Fitting a minibinder to a DUF7587 domain

An arginine flanked by two glycines marks this site on a DUF7587 domain-containing protein from Dothideomycetes. It sits in a loop, where it offers a binder a positive charge and a long stem to lean on. The binder is a 67-residue miniprotein. All structures and binding outcomes here come from computation, and none is measured.

Target: MSTLPHLVYRVDYPTAQTTYNPSSGFRAKNQTTILSTTFTLKTTLIPHLTWATNRSSPFISVFSSKSHAEQWARHLSAQKGGMRCYVLTINTRMLGRGPVFRAEDWVGEVVEGGEGMGGRELTEWSWNHEGEYLIMYKIPKEAIVDELDVGGEDEVFRALGLE

Starting binder: GIYPIDTSDYGKPVELDGKIVKLLSYTYVDDDDPDALYVVLEDKKTDKLLYYDAYIKGDTIYVIIPQ

Computed backbone of the complex, before any changes:
Amino acid sequence: MSTLPHLVYRVDYPTAQTTYNPSSGFRAKNQTTILSTTFTLKTTLIPHLTWATNRSSPFISVFSSKSHAEQWARHLSAQKGGMRCYVLTINTRMLGRGPVFRAEDWVGEVVEGGEGMGGRELTEWSWNHEGEYLIMYKIPKEAIVDELDVGGEDEVFRALGLE
Amino acid sequence: GIYPIDTSDYGKPVELDGKIVKLLSYTYVDDDDPDALYVVLEDKKTDKLLYYDAYIKGDTIYVIIPQ
């Protein structure tokens, strides 16, 4: 419903833009943006949701579907020659005061902003953001409650044997 | 004071402390208090974002607004 999911998931890998630090967790690239108005919120959300590269985002994307995150991690690993990827499980009750926004609530703002996308691109864009939540500033290490190692032939064989 | 917002009113305009606001976000605070929340409200008149501590009991969020 409108309640934040208890668990959310993020795929982590060596070349990810948002860096995982085992002693502190995740920190967004932008730690300084202050969201004082709805206008500032919209102008910060839109570049993040459209993957604009000319701005550092204060948001960290996470997703509500574990199976989707696992499929994405396996896909990415295969594309990168068996690169190890991790699916991190995050307990949203341990995030602290960083606000969390549901990407779905803001999809209309991207469309109204005149992206110039075709209908098919908008449909694919909506699918890519389904179940997406935006955590502002950081995910504390204490909120990361599980780690699934995905990628590499040895890890795939172990996973199949354990599951 | 302390002002209630029903969780079913998430994203909808409601009156709170003499203002028309929308609840845009609520998140749990990590500590020994599982009902403790941090909320973001939009003040519909001024377009400002307001940040308050809160707590939840059942389906009601109680927003704590310092005097």

The arginine is the target's Arg97. The binder's third strand and following loop run along the target from Arg93 to Phe101, while its fifth strand meets the target's Leu35 to Thr38. Every swap is made in the binder, on the current lead, which at first is the starting design.

1. D30W+Y38Q replaces loop residue Asp30, which grazes the target's Arg93, and fourth-strand Tyr38, which rests on its Arg97. The pair leaves the binder's predicted hold about as it was, and the lead stays. Trp30 lies against the target's Met94 and Glu142, and Gln38 hydrogen-bonds to its Gly98 backbone. The binder's Tyr10 loses its contacts, so gains and losses may cancel.

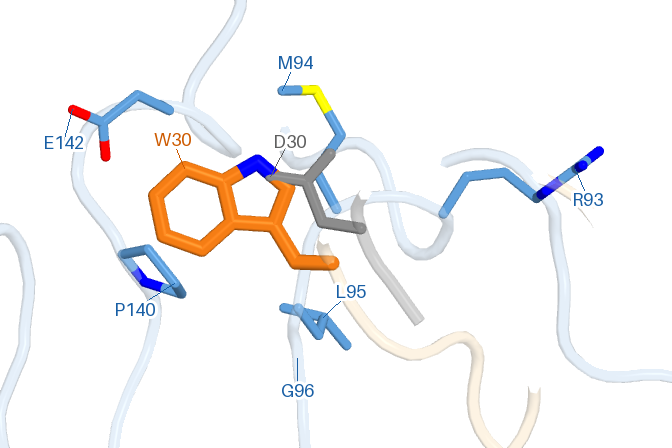
D30W near the target's Arg93, Met94 and Glu142, with the old side chain gray, the new one orange and target residues blue. Only one of the repeated predictions is pictured each time, with dashes for its possible hydrogen bonds; only those that persist from model to model count as bonds in the text.

2. L24P+D47L alters third-strand Leu24, just within reach of the target's Leu41 and Phe101, and fifth-strand Asp47, which shares a backbone hydrogen bond with its Thr38. What this candidate does to predicted binding is reduce it sharply, and it is dropped. No reliable complex emerges. Proline lacks a backbone NH and may disrupt the third strand, though neither swap is tested alone.

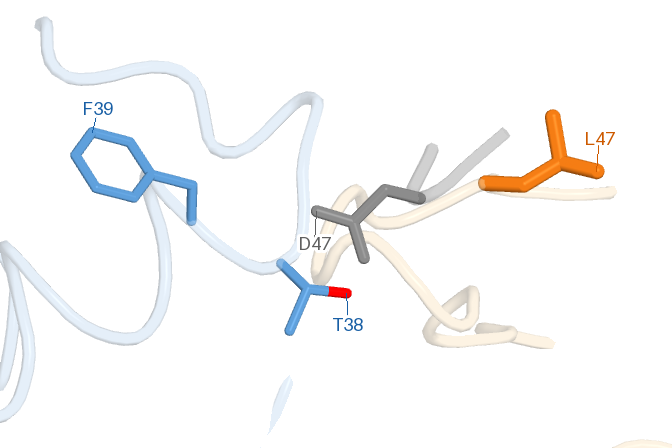
D47L laid onto the lead's pose, beside the target's Thr38 and Phe39.

3. Y26F+L49N changes third-strand Tyr26, which touches the target's Thr3, and fifth-strand Leu49, which nestles among its Leu35, Ser36, Thr37 and Leu41 and bonds backbone to backbone with Ser36. If these swaps are introduced, the computed verdict is severe impairment, so the lead stands. The binder's placement becomes uncertain. Losing a hydroxyl at 26 seems milder than putting a polar amide between two target leucines.

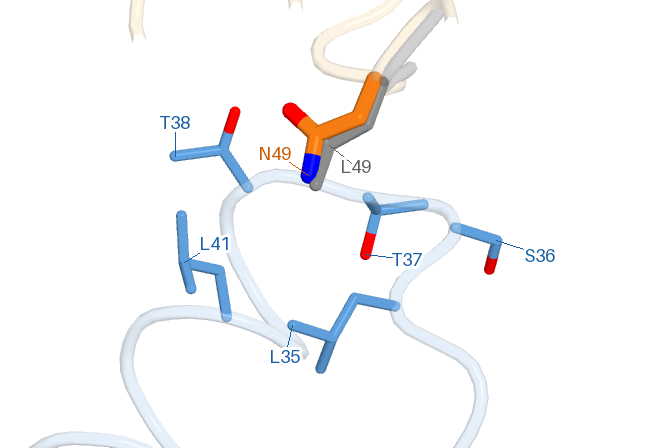
L49N overlaid on the lead's pose, among the target's Leu35 to Thr38 and Leu41.

4. E42Q+K48L removes charges from fourth-strand Glu42, which touches and hydrogen-bonds to the target's Thr38, and fifth-strand Lys48, which skims its Ser36 and Thr37. Relative to the current lead, the modelled association is essentially unaltered, and the pair is not kept. Gln42 retains both interactions and Leu48 remains peripheral, suggesting that neither charge is needed.

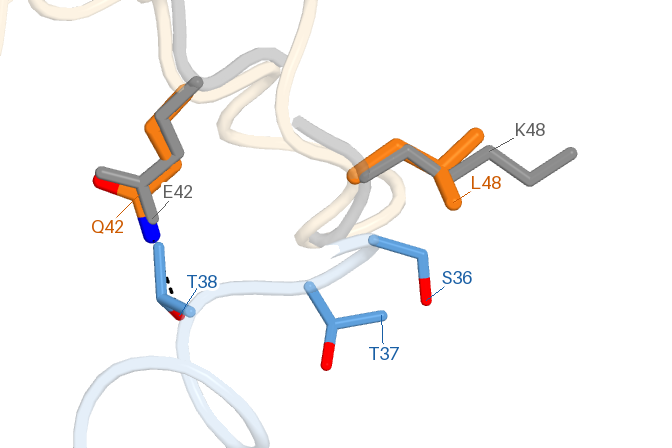
E42Q+K48L beside the target's Ser36, Thr37 and Thr38.

5. Y10M+S25A removes two hydroxyls. Loop residue Tyr10 touches the target's Ser2 and hydrogen-bonds to its Asp105, while third-strand Ser25 bonds to its Val100 backbone and meets Phe101. The expected hold stays much the same, as does the lead. Met10 touches the target's Met1, and Ala25 keeps only the Phe101 contact. New bonds from the binder's Tyr26 and Thr27 to the backbone of the target's Leu4 and Gly98 may compensate.

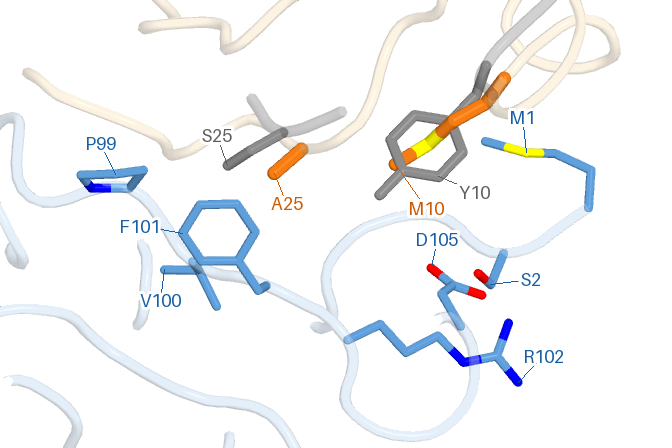
Y10M+S25A with the target's Met1, Ser2, Val100, Phe101 and Asp105.

6. K48R+L49Q changes the marginal Lys48 and its neighbor Leu49, seated against the target's Leu35 and Leu41. The predicted effect on binding is a large reduction, and the candidate is discarded. It has no dependable pose. Arginine preserves the charge at 48, so the likelier cause is another amide in leucine's nonpolar seat.

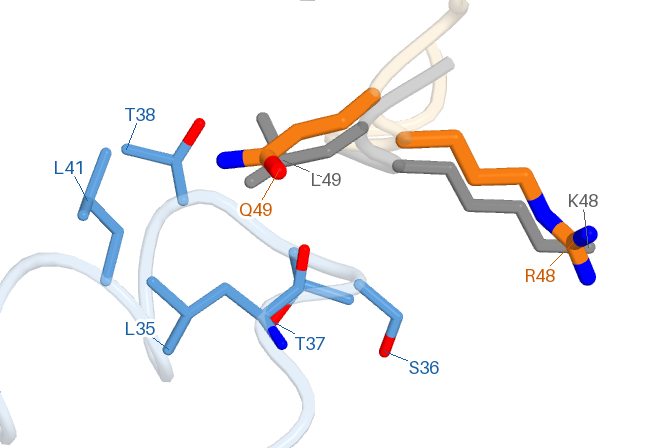
K48R+L49Q near the target's Leu35 to Thr38 and Leu41.

7. D30R+L49I reverses the charge of Asp30, at the fringe of the target's Arg93, and exchanges Leu49, against its Leu35 and Leu41, for an isomer. With these introduced, the computed verdict is no real change, and the lead remains. Arg30 is still marginal. Ile49 keeps the Ser36 backbone bond and touches the target from Leu35 to Thr38, though no longer Leu41. An aliphatic group of the same size apparently suffices.

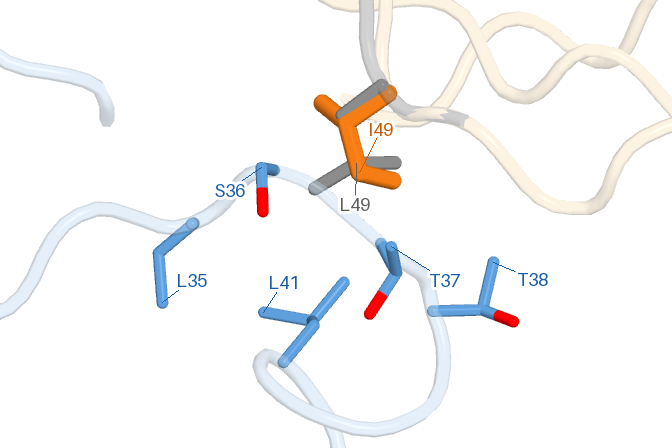
L49I against the target's Leu35 to Thr38 and Leu41.

8. Y28V+L49T shrinks third-strand Tyr28, which lies on the target's Arg93, and Leu49, which spans its Leu35 and Leu41. Relative to the current lead, the pair weakens the predicted association and is set aside. Val28 still meets Arg93. Thr49 keeps the Ser36 bond and adds one to the target's Thr37 backbone, but reaches neither leucine. The extra bond probably cannot repay the lost nonpolar contact.

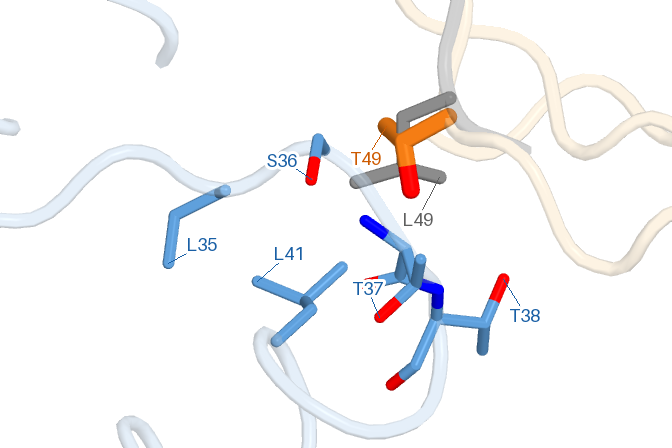
L49T with the target's Leu35, Ser36, Thr37 and Leu41.

9. S25T+L49E adds a methyl to Ser25, partner of the target's Val100 and Phe101, and a charge at Leu49, beside its Leu35 and Leu41. This leaves the modelled hold far looser, and the lead is retained. The complex cannot be placed with confidence. Burying a carboxylate among leucines is a plausible cause, although Thr25 may contribute.

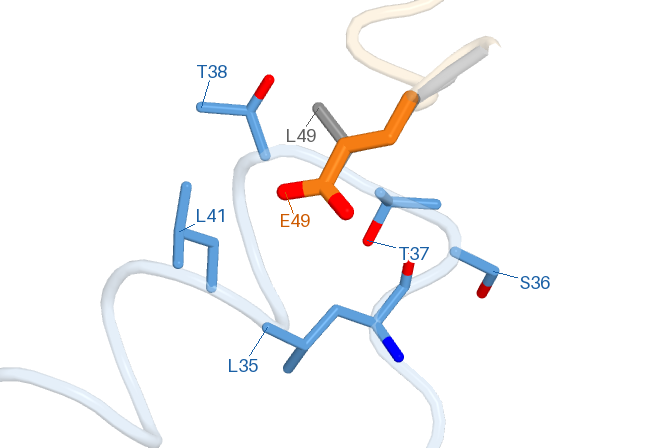
L49E superimposed on the lead's pose, near the target's Leu35 to Thr38 and Leu41.

10. Y28D+L49F replaces Tyr28, on the target's Arg93, with an acid, and Leu49, against its Leu35 and Leu41, with an aromatic. What the candidate does to expected binding is cut it steeply, and it goes no further. No trustworthy arrangement is found. Phenylalanine is nonpolar but may be too bulky here; the loss of the ring at 28 could also be responsible.

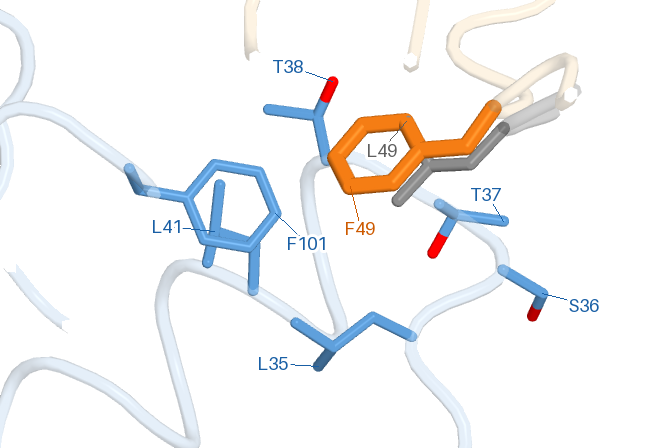
L49F with the target's Leu35 to Thr38, Leu41 and Phe101.

11. D30K+D47P replaces Asp30, barely reaching the target's Arg93, and Asp47, backbone-bonded to its Thr38. The predicted verdict is little change, so the lead continues. Lys30 finds no lasting partner, while Pro47 keeps the bond and presses on Thr38. Since proline has no NH, that bond presumably uses the binder's carbonyl. This tolerance also points toward L24P as the trouble in candidate 2.

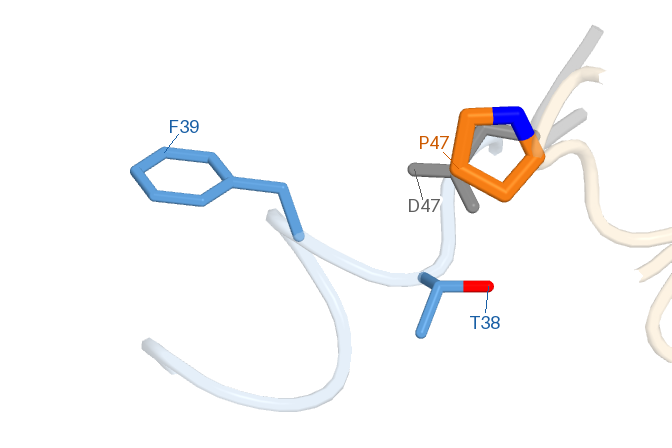
D47P beside the target's Thr38 and Phe39.

12. D32K+K48R changes loop residue Asp32, which has no stable target contact, and Lys48, which brushes the target's Ser36 and Thr37. The computed association is about level with the current lead, which stays. Both new side chains remain as detached as the old. That Arg48 is tolerated here strengthens the case against Gln49 in candidate 6.

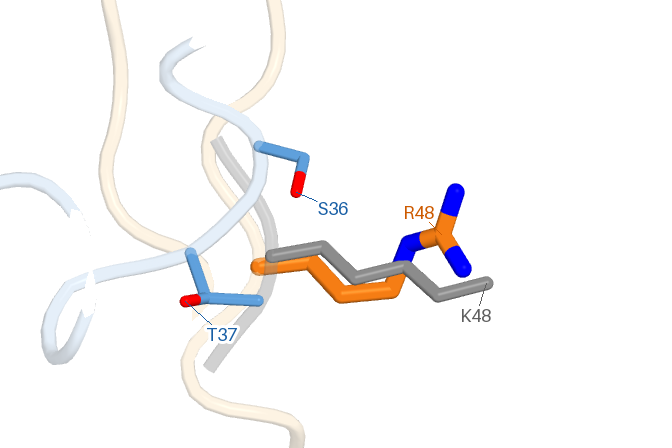
K48R near the target's Ser36 and Thr37.

13. Y51E+D53Y alters two fifth-strand residues: Tyr51, hydrogen-bonded to the target's Leu35 backbone, and Asp53, salt-bridged to its Arg97. The predicted hold becomes looser, and the pair is rejected. Glu51 only grazes Leu35, and Tyr53 makes no consistent contact. Either loss could matter: a charged glutamate cannot donate a bond as tyrosine does, and tyrosine offers the arginine no countercharge.

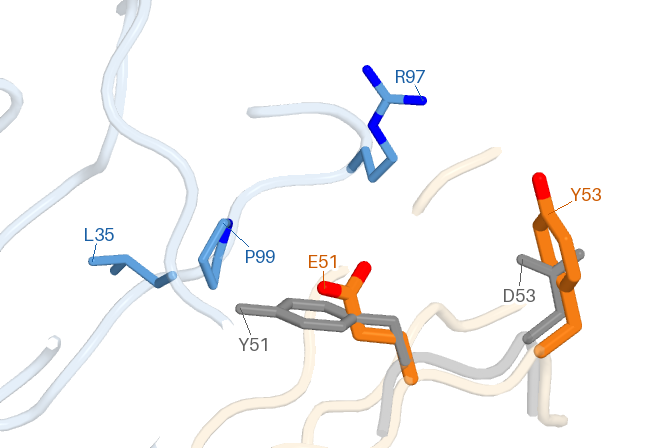
Y51E+D53Y with the target's Leu35, Arg97 and Pro99.

14. Y26S+V29I trims Tyr26, on the target's Thr3, and enlarges loop residue Val29, on its Arg97. This does essentially nothing to modelled binding and is not carried forward. Ser26 scarcely reaches the target's Thr3 and Leu4, while Ile29 stays on Arg97. The ring at 26 seems dispensable, though a new bond from the binder's Asp31 to the target's Asn91 may mask a cost.

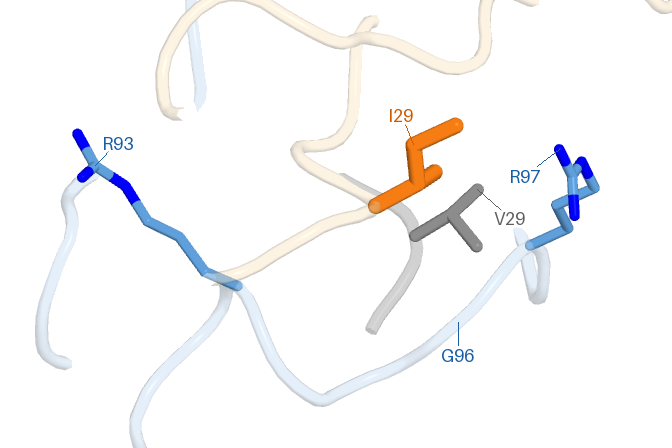
V29I by the target's Arg93, Gly96 and Arg97.

15. T27Q+E42W enlarges third-strand Thr27, which fits against the target's Leu4, Pro99 and Val100, and Glu42, bonded to its Thr38. If both are introduced, the expected verdict is impairment, and the lead is kept. Gln27 touches Leu4 and bonds to the Val100 backbone but leaves Pro99. Trp42 touches Thr38 without a hydrogen bond, and the binder's Ser25 slips off the target's Phe101. The added bulk may spoil a close fit.

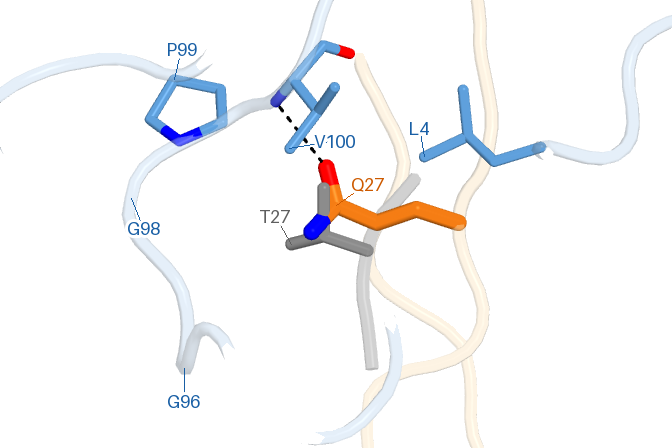
T27Q among the target's Leu4, Pro99 and Val100.

16. Y26R+Y51H replaces Tyr26, against the target's Thr3, and Tyr51, bonded to its Leu35 backbone. Relative to the current lead, the predicted association weakens, and the candidate is dropped. His51 preserves the bond, whereas Arg26 hovers loosely by the target's Met1 to Leu4. Since serine is tolerated at 26, arginine's charge or length is a likelier liability than the missing ring.

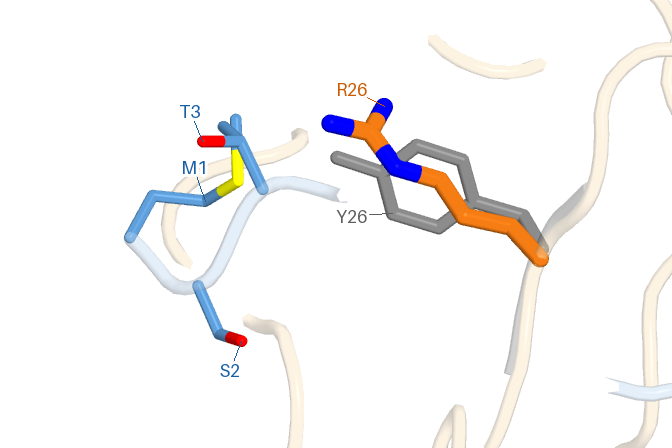
Y26R near the target's Met1, Ser2 and Thr3.

17. T27N+K48Y changes Thr27, against the target's Leu4, Pro99 and Val100, and Lys48, at the edge of its Ser36 and Thr37. The pair leaves the predicted hold tighter and becomes the current lead. Asn27 hydrogen-bonds to the target's Gly96 backbone and touches Val100, while Tyr48 settles on Thr37. The binder's Asp30 gains a backbone bond with the target's Arg93. A short amide may suit this loop better than glutamine, but the ring at 48 could equally explain the gain.

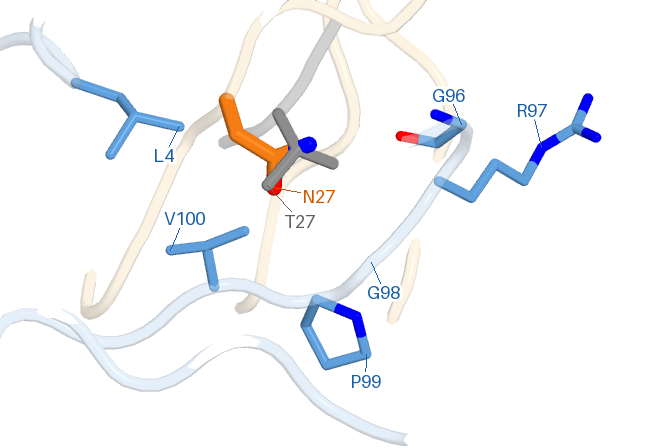
T27N alongside the target's Leu4 and Gly96 to Val100.

18. A36L+Y51H changes fourth-strand Ala36, which has no persistent target contact, and Tyr51, which bonds to the target's Leu35 backbone and now touches its Pro99. What this candidate does to computed binding is improve it, and it takes the lead. Leu36 just reaches Arg97, and His51 keeps the Leu35 bond. The binder's Val29 and Asp31 gain bonds to the target's Gly96 backbone and Asn91, so better seating of the binder's loop may be the reason. His51 also appears in the weaker candidate 16 and cannot simply be credited.

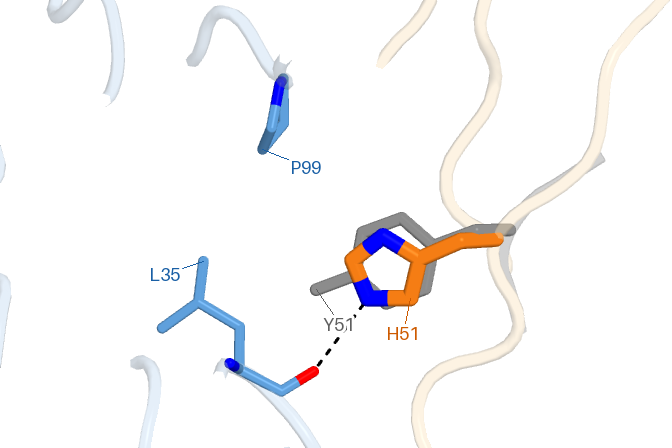
Y51H beside the target's Leu35 and Pro99.

19. G11L+Y52L replaces loop residue Gly11 and fifth-strand Tyr52, neither in regular contact with the target. With these introduced, the predicted verdict is improvement, and the candidate becomes the lead. Leu11 rests on the target's Asp105, Leu52 stays clear of the interface, and the binder's Glu42 regains close contact with the target's Thr38. The added surface at 11 may help, though an indirect effect of Leu52 is possible.

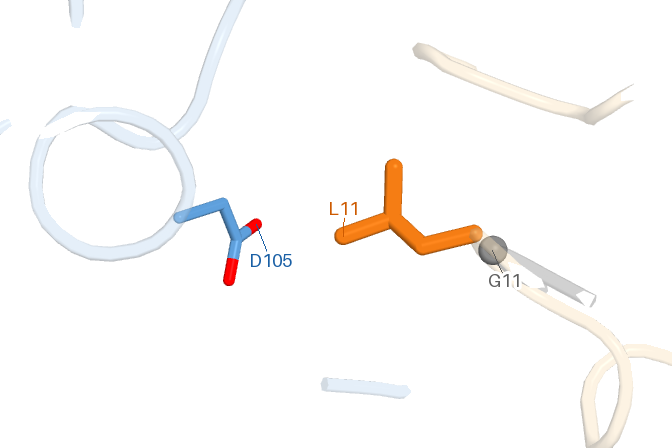
G11L next to the target's Asp105.

The best design overall is candidate 19, carrying G11L+T27N+A36L+K48Y+Y51H+Y52L. It is predicted to bind far better than the start, with a confidently modelled interface.

Final binder: GIYPIDTSDYLKPVELDGKIVKLLSYNYVDDDDPDLLYVVLEDKKTDYLLHLDAYIKGDTIYVIIPQ

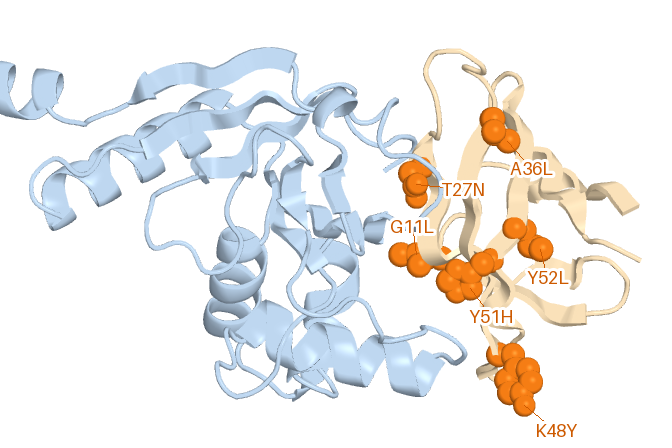
The whole final complex, with the target pale blue, the binder pale orange and side chains that differ from the start as orange spheres.

The predictions favor, above all, a medium-sized aliphatic residue at binder position 49, leucine or isoleucine, beside the target's Leu35 and Leu41. Every candidate with a polar, charged or aromatic residue there fares worse, though each carries a second swap. Backbone bonds from positions 47 and 49 secure this segment of the target, supported by a hydrogen-bond donor at 51, a polar group at 42 and a ring at 48 lying on its Thr37.

Along the target's arginine loop, the predictions favor close contact with the backbone. In the final model the binder's Ser25 and Asn27 bond to the target's Val100, and Asn27 also to Gly98. The main chain of binder residues 29 to 31 pairs with the target's Gly96 and Arg93. The target's Arg97 receives nonpolar contact from Val29 and Tyr38 and a countercharge from Asp53, while the binder's Tyr10 and Leu11 cover the target's Asp105.

Charge swaps at binder positions 30 and 32 bring no predicted gain. The changes to avoid, as far as paired swaps can show, are proline at 24, arginine at 26, enlarging 27 and 42 together, and giving up the donor at 51 along with the acid at 53.